The surface this nanobody covers is a patch of short strand segments and neighbouring loops, where acidic and polar side chains lie alongside a tyrosine and a tryptophan. It belongs to an AA1-like domain-containing protein from Pleosporales, and the sequence used may be just one domain of it. Every structure and every effect on binding here is computed, not measured.

The target sequence is: MRFSTALVSLAATLPLVSAVDFNSFNDPQCNGFQEHYHLNPNSKGNLADTRRSFLVNGAQAGCHLKFYTGLNQAPNDGSTLSFTTETDNECYWTSDNRQFRSFGFYCP

The starting nanobody is: DVQLVESGGGLVQPGGSLRLSCAASESTFSRRSYAWYRQGPGEQRELVAVINPIGSTMYADSVKGRFTISRDNAKNMVYLLMSNLRPEDTAVYYCNRFGGTPWGQGTQVTVSS

Backbone model:
Amino acid sequence: MRFSTALVSLAATLPLVSAVDFNSFNDPQCNGFQEHYHLNPNSKGNLADTRRSFLVNGAQAGCHLKFYTGLNQAPNDGSTLSFTTETDNECYWTSDNRQFRSFGFYCP
Amino acid sequence: DVQLVESGGGLVQPGGSLRLSCAASESTFSRRSYAWYRQGPGEQRELVAVINPIGSTMYADSVKGRFTISRDNAKNMVYLLMSNLRPEDTAVYYCNRFGGTPWGQGTQVTVSS
Repeated sequence: MRFSTALVSLAATLPLVSAVDFNSFNDPQCNGFQEHYHLNPNSKGNLADTRRSFLVNGAQAGCHLKFYTGLNQAPNDGSTLSFTTETDNECYWTSDNRQFRSFGFYCP
Repeated sequence: DVQLVESGGGLVQPGGSLRLSCAASESTFSRRSYAWYRQGPGEQRELVAVINPIGSTMYADSVKGRFTISRDNAKNMVYLLMSNLRPEDTAVYYCNRFGGTPWGQGTQVTVSS
């Protein structure tokens, strides 16, 4: 009897996705005052103040970040900024210099 | 390997229009930011326009309202549409990843009567 039960280890359920790291910036093109964020998968939150641009510095394949102009992910419509997190050192902003106040990190 | 190839430069009269093209041969094109730069005679290279992976843009003050950067992710192309050209727009125009190196050959734009 050797096979019994050892293979039901919870270690076989290794997490597929890790945290993302990004910086928020006051000005477009990742200029000006910045703050660092470290987010677990599928987490949401508010930015400390309005921010205009974002840079991923801890990429995570298969996920995306979404930024909202209001607090608490509002509104969730065409006024958001959304991008995949697969590429480090790319800066994201909108052409109209839109300001954002909250975020969500979404992973399948 | 050649990553970026600029084309579309030429001689044009003041007030005219010209469209520059940049062919990129990299698999990550759709996830990268690209920019047009220019260097006039005896001048330093300067940023003209930048476009990020989602199509958002920023322009140098000297070209706002006259130049349009765009991209086609299906063709891996970046474009610069230049309108109402002036003699001071005369330069070699370069395409590159935003903040990237090295530089290609560029394409010459000459605005002259």

Numbering runs sequentially along each chain and follows no antibody scheme. At the outset, the binder's CDR1 faces the acidic part of the site: R31 meets target E86 and T87, R32 forms a salt bridge with target E90, and S33 hydrogen-bonds to that same glutamate. CDR2 covers the aromatic part, with P53 and I54 against target Y92 and with V50, N52, S56, T57 and M58 gathered around target W93. Each variant is made from, and compared with, the best design so far, which I call the template.

Introducing G99R into the binder greatly increases its predicted affinity for the target. The CDR3 glycine has no steady contact, whereas the arginine hydrogen-bonds to target N31 and to the backbone of target Q29. Binder F98 also settles against Q29, although R32 loses some packing with target E90. A long side chain rich in hydrogen-bond donors seems well suited to reaching this polar loop, and it brings CDR3 into the interface. G99R joins the template.

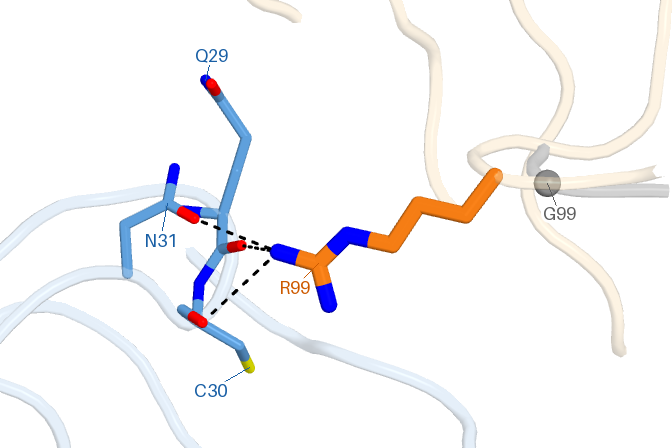
G99R beside target Q29, C30 and N31, with the old side chain in gray, the new one in orange and target residues in blue. Here and below, any dashes link polar atoms that lie close in one sampled model; the text goes by what most predictions agree on, which may be fewer bonds.

The predicted outcome of S33P/P53Y/F98L for engagement of the target is a large loss. In the template, S33 bonds to target E90 through both backbone and side chain, P53 rests against target E90 and Y92, and F98 touches target Q29. The variant cannot be placed reliably on the target. Proline has neither an amide hydrogen nor a hydroxyl to offer E90, and tyrosine may be too big for position 53, but the blame cannot be divided among the three mutations.

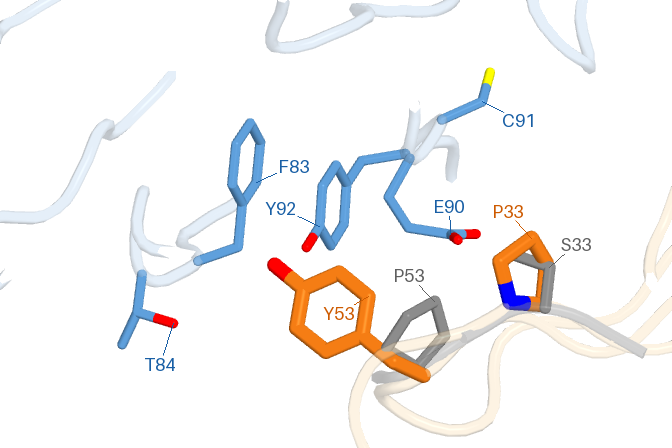
P53Y and S33P, laid onto the earlier design's pose, near target F83, E90, C91 and Y92.

With R32K, the binder is predicted to be looser than the template. The CDR1 arginine pairs with target E90 and donates a hydrogen bond to the backbone of target D88, while lysine hardly reaches either. Binder R31 also loses its hold on target T87. Positive charge alone is evidently not enough, and I suspect the reach and forked shape of the guanidinium group let it serve both partners.

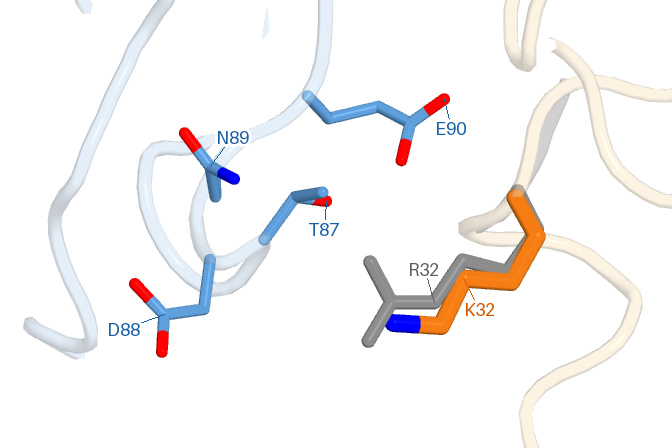
R32K next to target T87, D88, N89 and E90.

The computed outcome of N52G is a loss of binding to the target. This CDR2 asparagine lies against target W93 and hydrogen-bonds to its backbone, and glycine leaves little of that contact. Binder I54 also comes away from target Y92. A new salt bridge from binder R31 to target E86 and a contact from V50 to target Q29 apparently do not compensate.

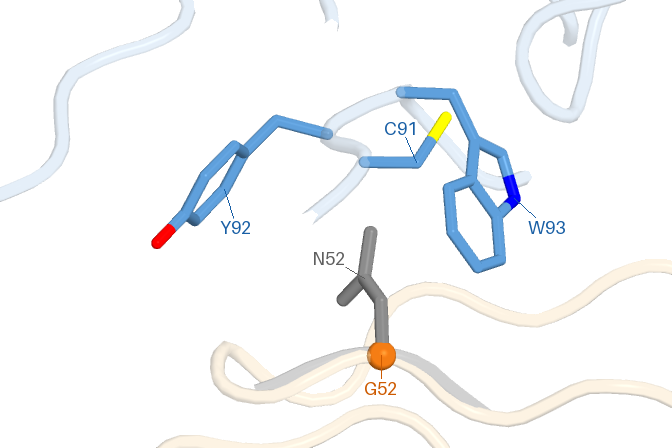
N52G alongside target C91, Y92 and W93.

The N52W variant of the binder loses a great deal of predicted affinity. Here the asparagine's contacts with target W93 give way to no dependable binding mode at all. An indole probably cannot fit where the small amide sits. Taken with the glycine result, this suggests that position 52 needs a compact side chain that can still bond to the target backbone.

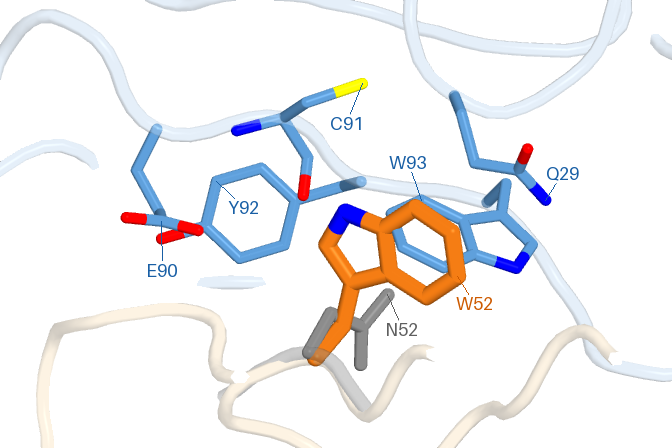
N52W, laid onto the earlier design's pose, among target Q29, E90, C91, Y92 and W93.

Modelled binding after S56T is much weaker. Locally, little seems amiss: like the CDR2 serine, threonine hydrogen-bonds to the backbone of target W93 and touches W93 and T94, and it adds contact with target S95. However, binder T57 loses its backbone bond to W93, P53 leaves target E90, and R31 bonds to target T87 through its backbone instead of its side chain. The extra methyl group may nudge the loop out of register, though these shifts only partly explain so large a drop.

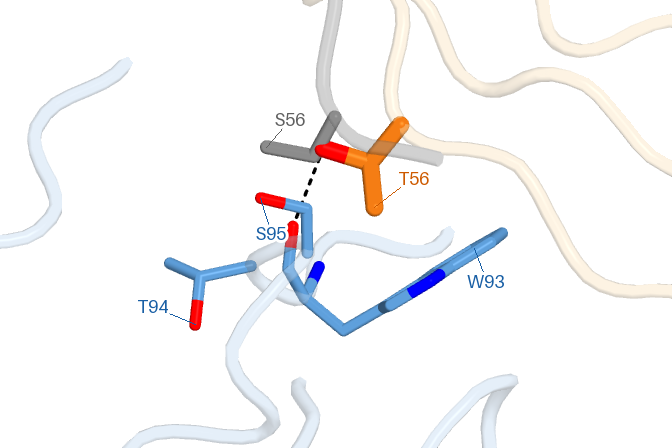
S56T against target W93, T94 and S95.

Introducing R31Y into the binder raises its predicted affinity. Tyrosine lies against target E86 and T87 as the arginine does, but without the hydrogen bond to T87, and binder I54 loses contact with target Y92. The contacts do not explain the gain. They do suggest that this CDR1 position can do without a positive charge, despite the nearby glutamate. R31Y is carried forward.

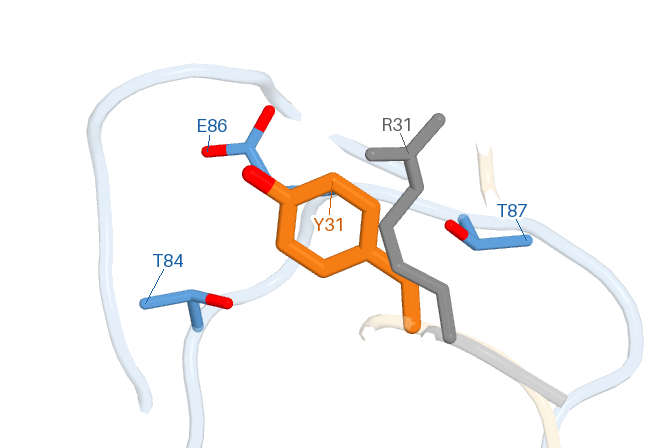
R31Y near target T84, E86 and T87.

For Y31L/V50S/M58A, the computed outcome is an improvement in engagement of the target. Leucine keeps the tyrosine's contact with target E86 but not with T87. In CDR2, serine stays against target W93, as valine does, and adds a hydrogen bond to target Q29. Alanine at 58 preserves the methionine's contact with Q29 and also touches W93, while binder R99 gains a bond to the backbone of target C30. Smaller side chains may let this face sit closer to the Q29 loop, but no single mutation can be credited. All three enter the template.

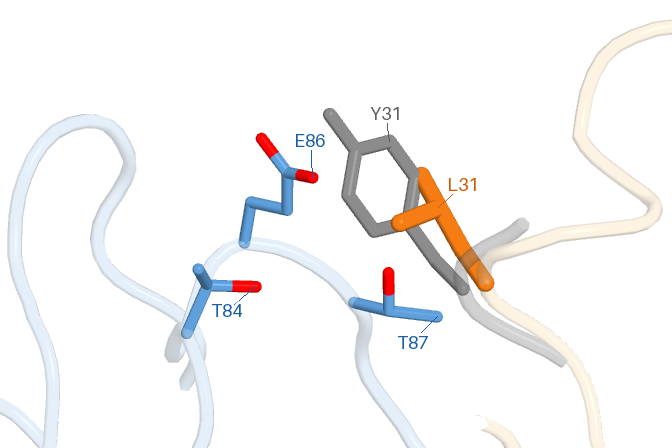
Y31L near target T84, E86 and T87.

With I51Y, the model puts the binder below the template in affinity. Neither isoleucine nor tyrosine has a steady contact with the target at this CDR2 position, so the interface offers no direct explanation. Residue 51 usually points into a nanobody's own core, where a larger ring could disturb the loop that carries N52 and S56.

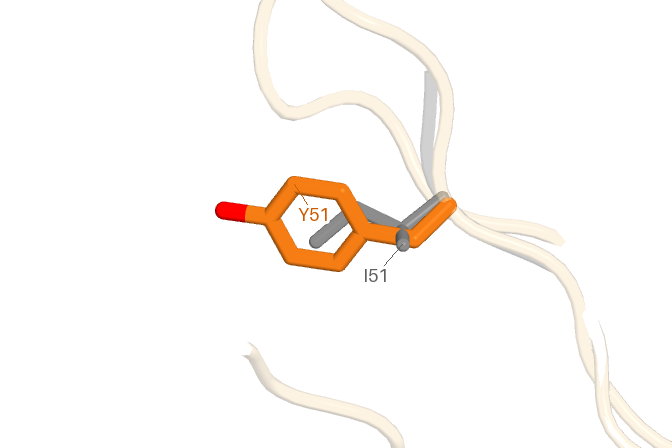
I51Y, with no target residue close enough to be drawn.

The outcome of L31M/S56R/T57G is a large predicted loss of binding. The template has L31 against target E86, S56 bonded to the backbone of target W93, and T57 bonded to target W93 and S95, but the variant finds no convincing position on the target. Arginine may crowd position 56, and glycine removes the hydroxyl at 57 while making the backbone more flexible. Either could be responsible, and the methionine's part is unknown.

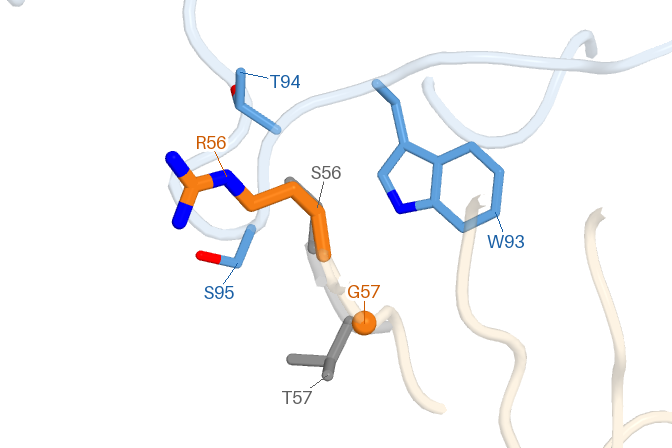
S56R and T57G beside target W93, T94 and S95.

The R32H variant loses affinity in the calculation. Arginine lies along target T87 and E90, bonds to the backbone of D88 and makes the salt bridge with E90, whereas histidine only grazes T87 and E90. It is shorter and mostly uncharged at neutral pH. As with lysine, the likely problem is that it cannot reproduce the arginine's combination of bonds.

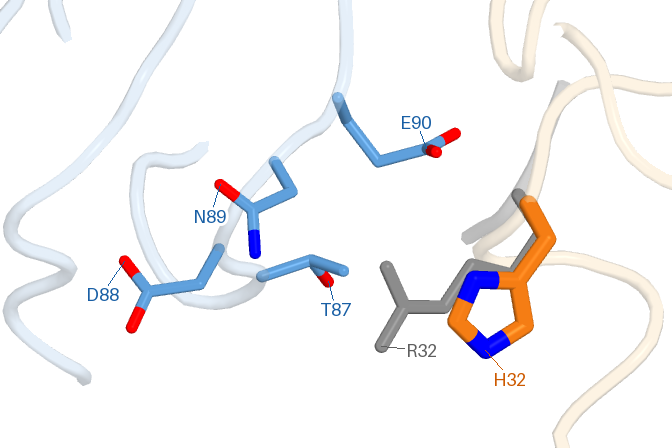
R32H next to target T87, D88, N89 and E90.

Predicted binding after S56T, now made on the updated template, is much weaker. This time no trustworthy complex emerges to compare with the serine's contacts at target W93 and T94. Seeing the same penalty in two backgrounds argues that the position itself dislikes the added methyl group.

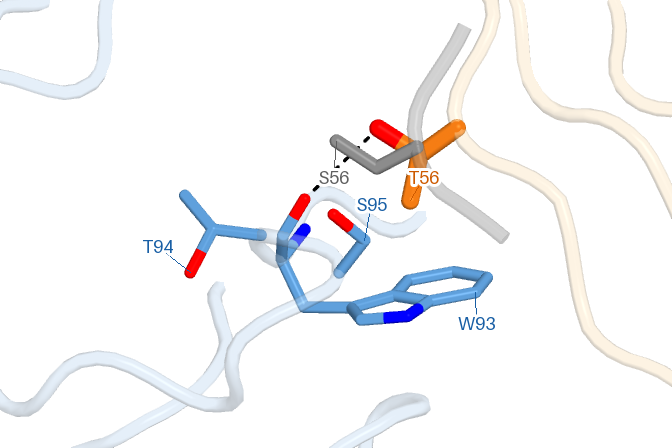
S56T in the updated template, beside target W93, T94 and S95.

Introducing P53H into the binder sharply lowers its predicted affinity. The proline sits against target Y92, and with histidine the binding mode becomes uncertain. An aromatic ring might seem a natural partner for a tyrosine, but there is probably no room for one at this turn of CDR2. That would also fit the earlier variant containing P53Y.

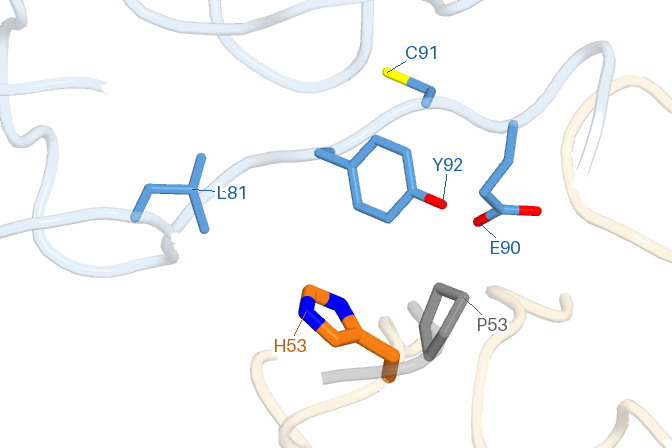
P53H near target L81, E90, C91 and Y92.

For engagement of the target, S56V is computed to be a large loss. Valine lacks the hydroxyl with which serine bonds to the backbone of target W93, and the model cannot settle on a complex. Since threonine keeps the hydroxyl and also fares badly, the branching shared by both replacements is the more likely common cause.

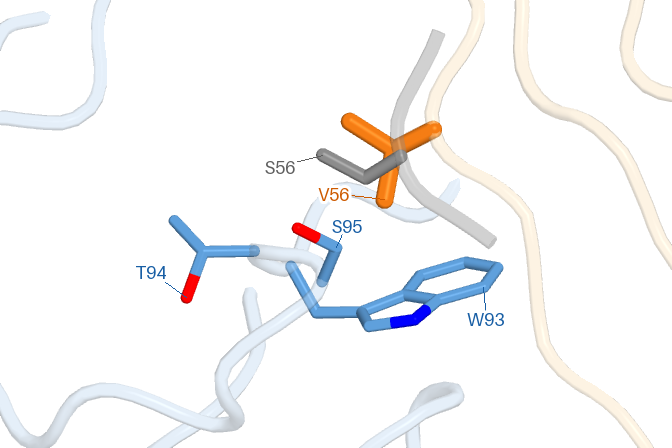
S56V against target W93, T94 and S95.

With P53A, the binder is predicted to be tighter than the template. Alanine only brushes target Y92, where proline makes a fuller contact, so added packing is not the explanation. A smaller residue may relieve crowding or let the CDR2 backbone relax, consistent with the poor showing of large rings here. P53A is kept.

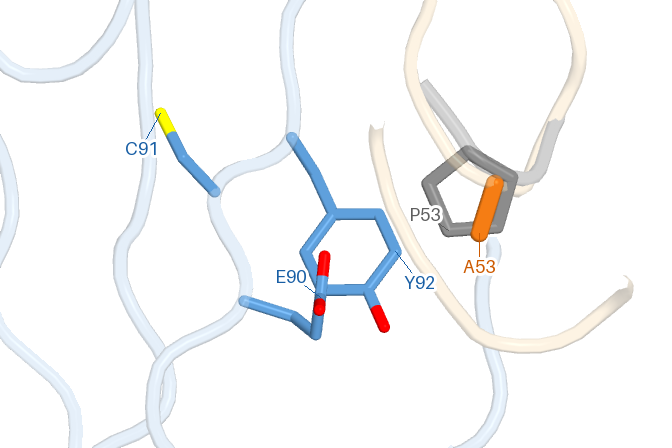
P53A near target E90, C91 and Y92.

The modelled outcome of I51V/S56T/R99S is a severe loss of binding. In the template, I51 has only marginal contact with target W93, S56 bonds to its backbone, and R99 bonds to target Q29, C30 and N31. No credible complex is found for the variant. S56T is damaging by itself, and serine at 99 is presumably too short to replace the arginine's bonds, so little can be concluded about I51V.

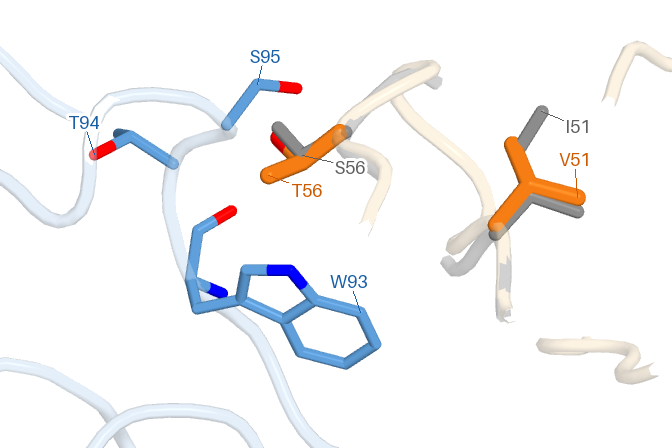
S56T and I51V, laid onto the earlier design's pose, with target W93, T94 and S95.

The best design overall carries R31L/V50S/P53A/M58A/G99R relative to the start. Its predicted binding is far better than that of the starting nanobody, and its interface is modelled with confidence.

Its sequence is: DVQLVESGGGLVQPGGSLRLSCAASESTFSLRSYAWYRQGPGEQRELVASINAIGSTAYADSVKGRFTISRDNAKNMVYLLMSNLRPEDTAVYYCNRFRGTPWGQGTQVTVSS

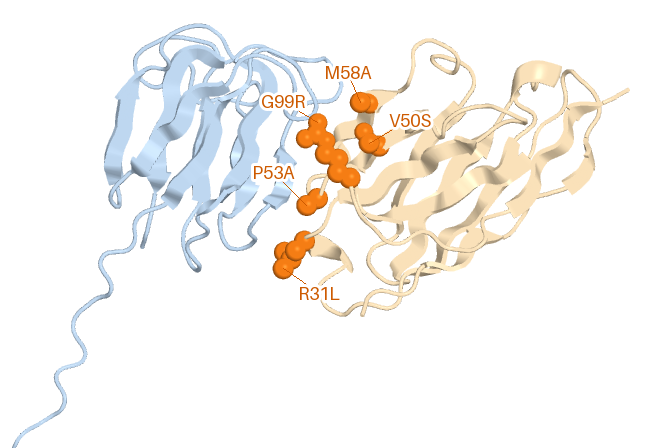
The whole final complex, with the target in pale blue, the binder in pale orange and the side chains that differ from the start as orange spheres.

The predictions favor a binder that holds three parts of this target. At the acidic part, they favor arginine at binder position 32, bridging target E90 and the backbone of D88, with S33 also bonded to E90. Position 31 needs no charge, and leucine serves against target E86 and T87. At the polar loop formed by target Q29, C30 and N31, they favor arginine at binder position 99, with F98 lying against target Q29 and C91.

Around target Y92 and W93, the preference is for compact side chains and hydrogen bonds to the target backbone. Binder N52, S56 and T57 supply those bonds, I54 covers Y92, alanine suits position 53, and S50 and A58 fit well as part of a combined change. The changes to avoid, on these predictions, are lysine or histidine at 32, tyrosine at 51, glycine or tryptophan at 52, a bulky ring at 53, and even the modest step from serine to a branched side chain at 56.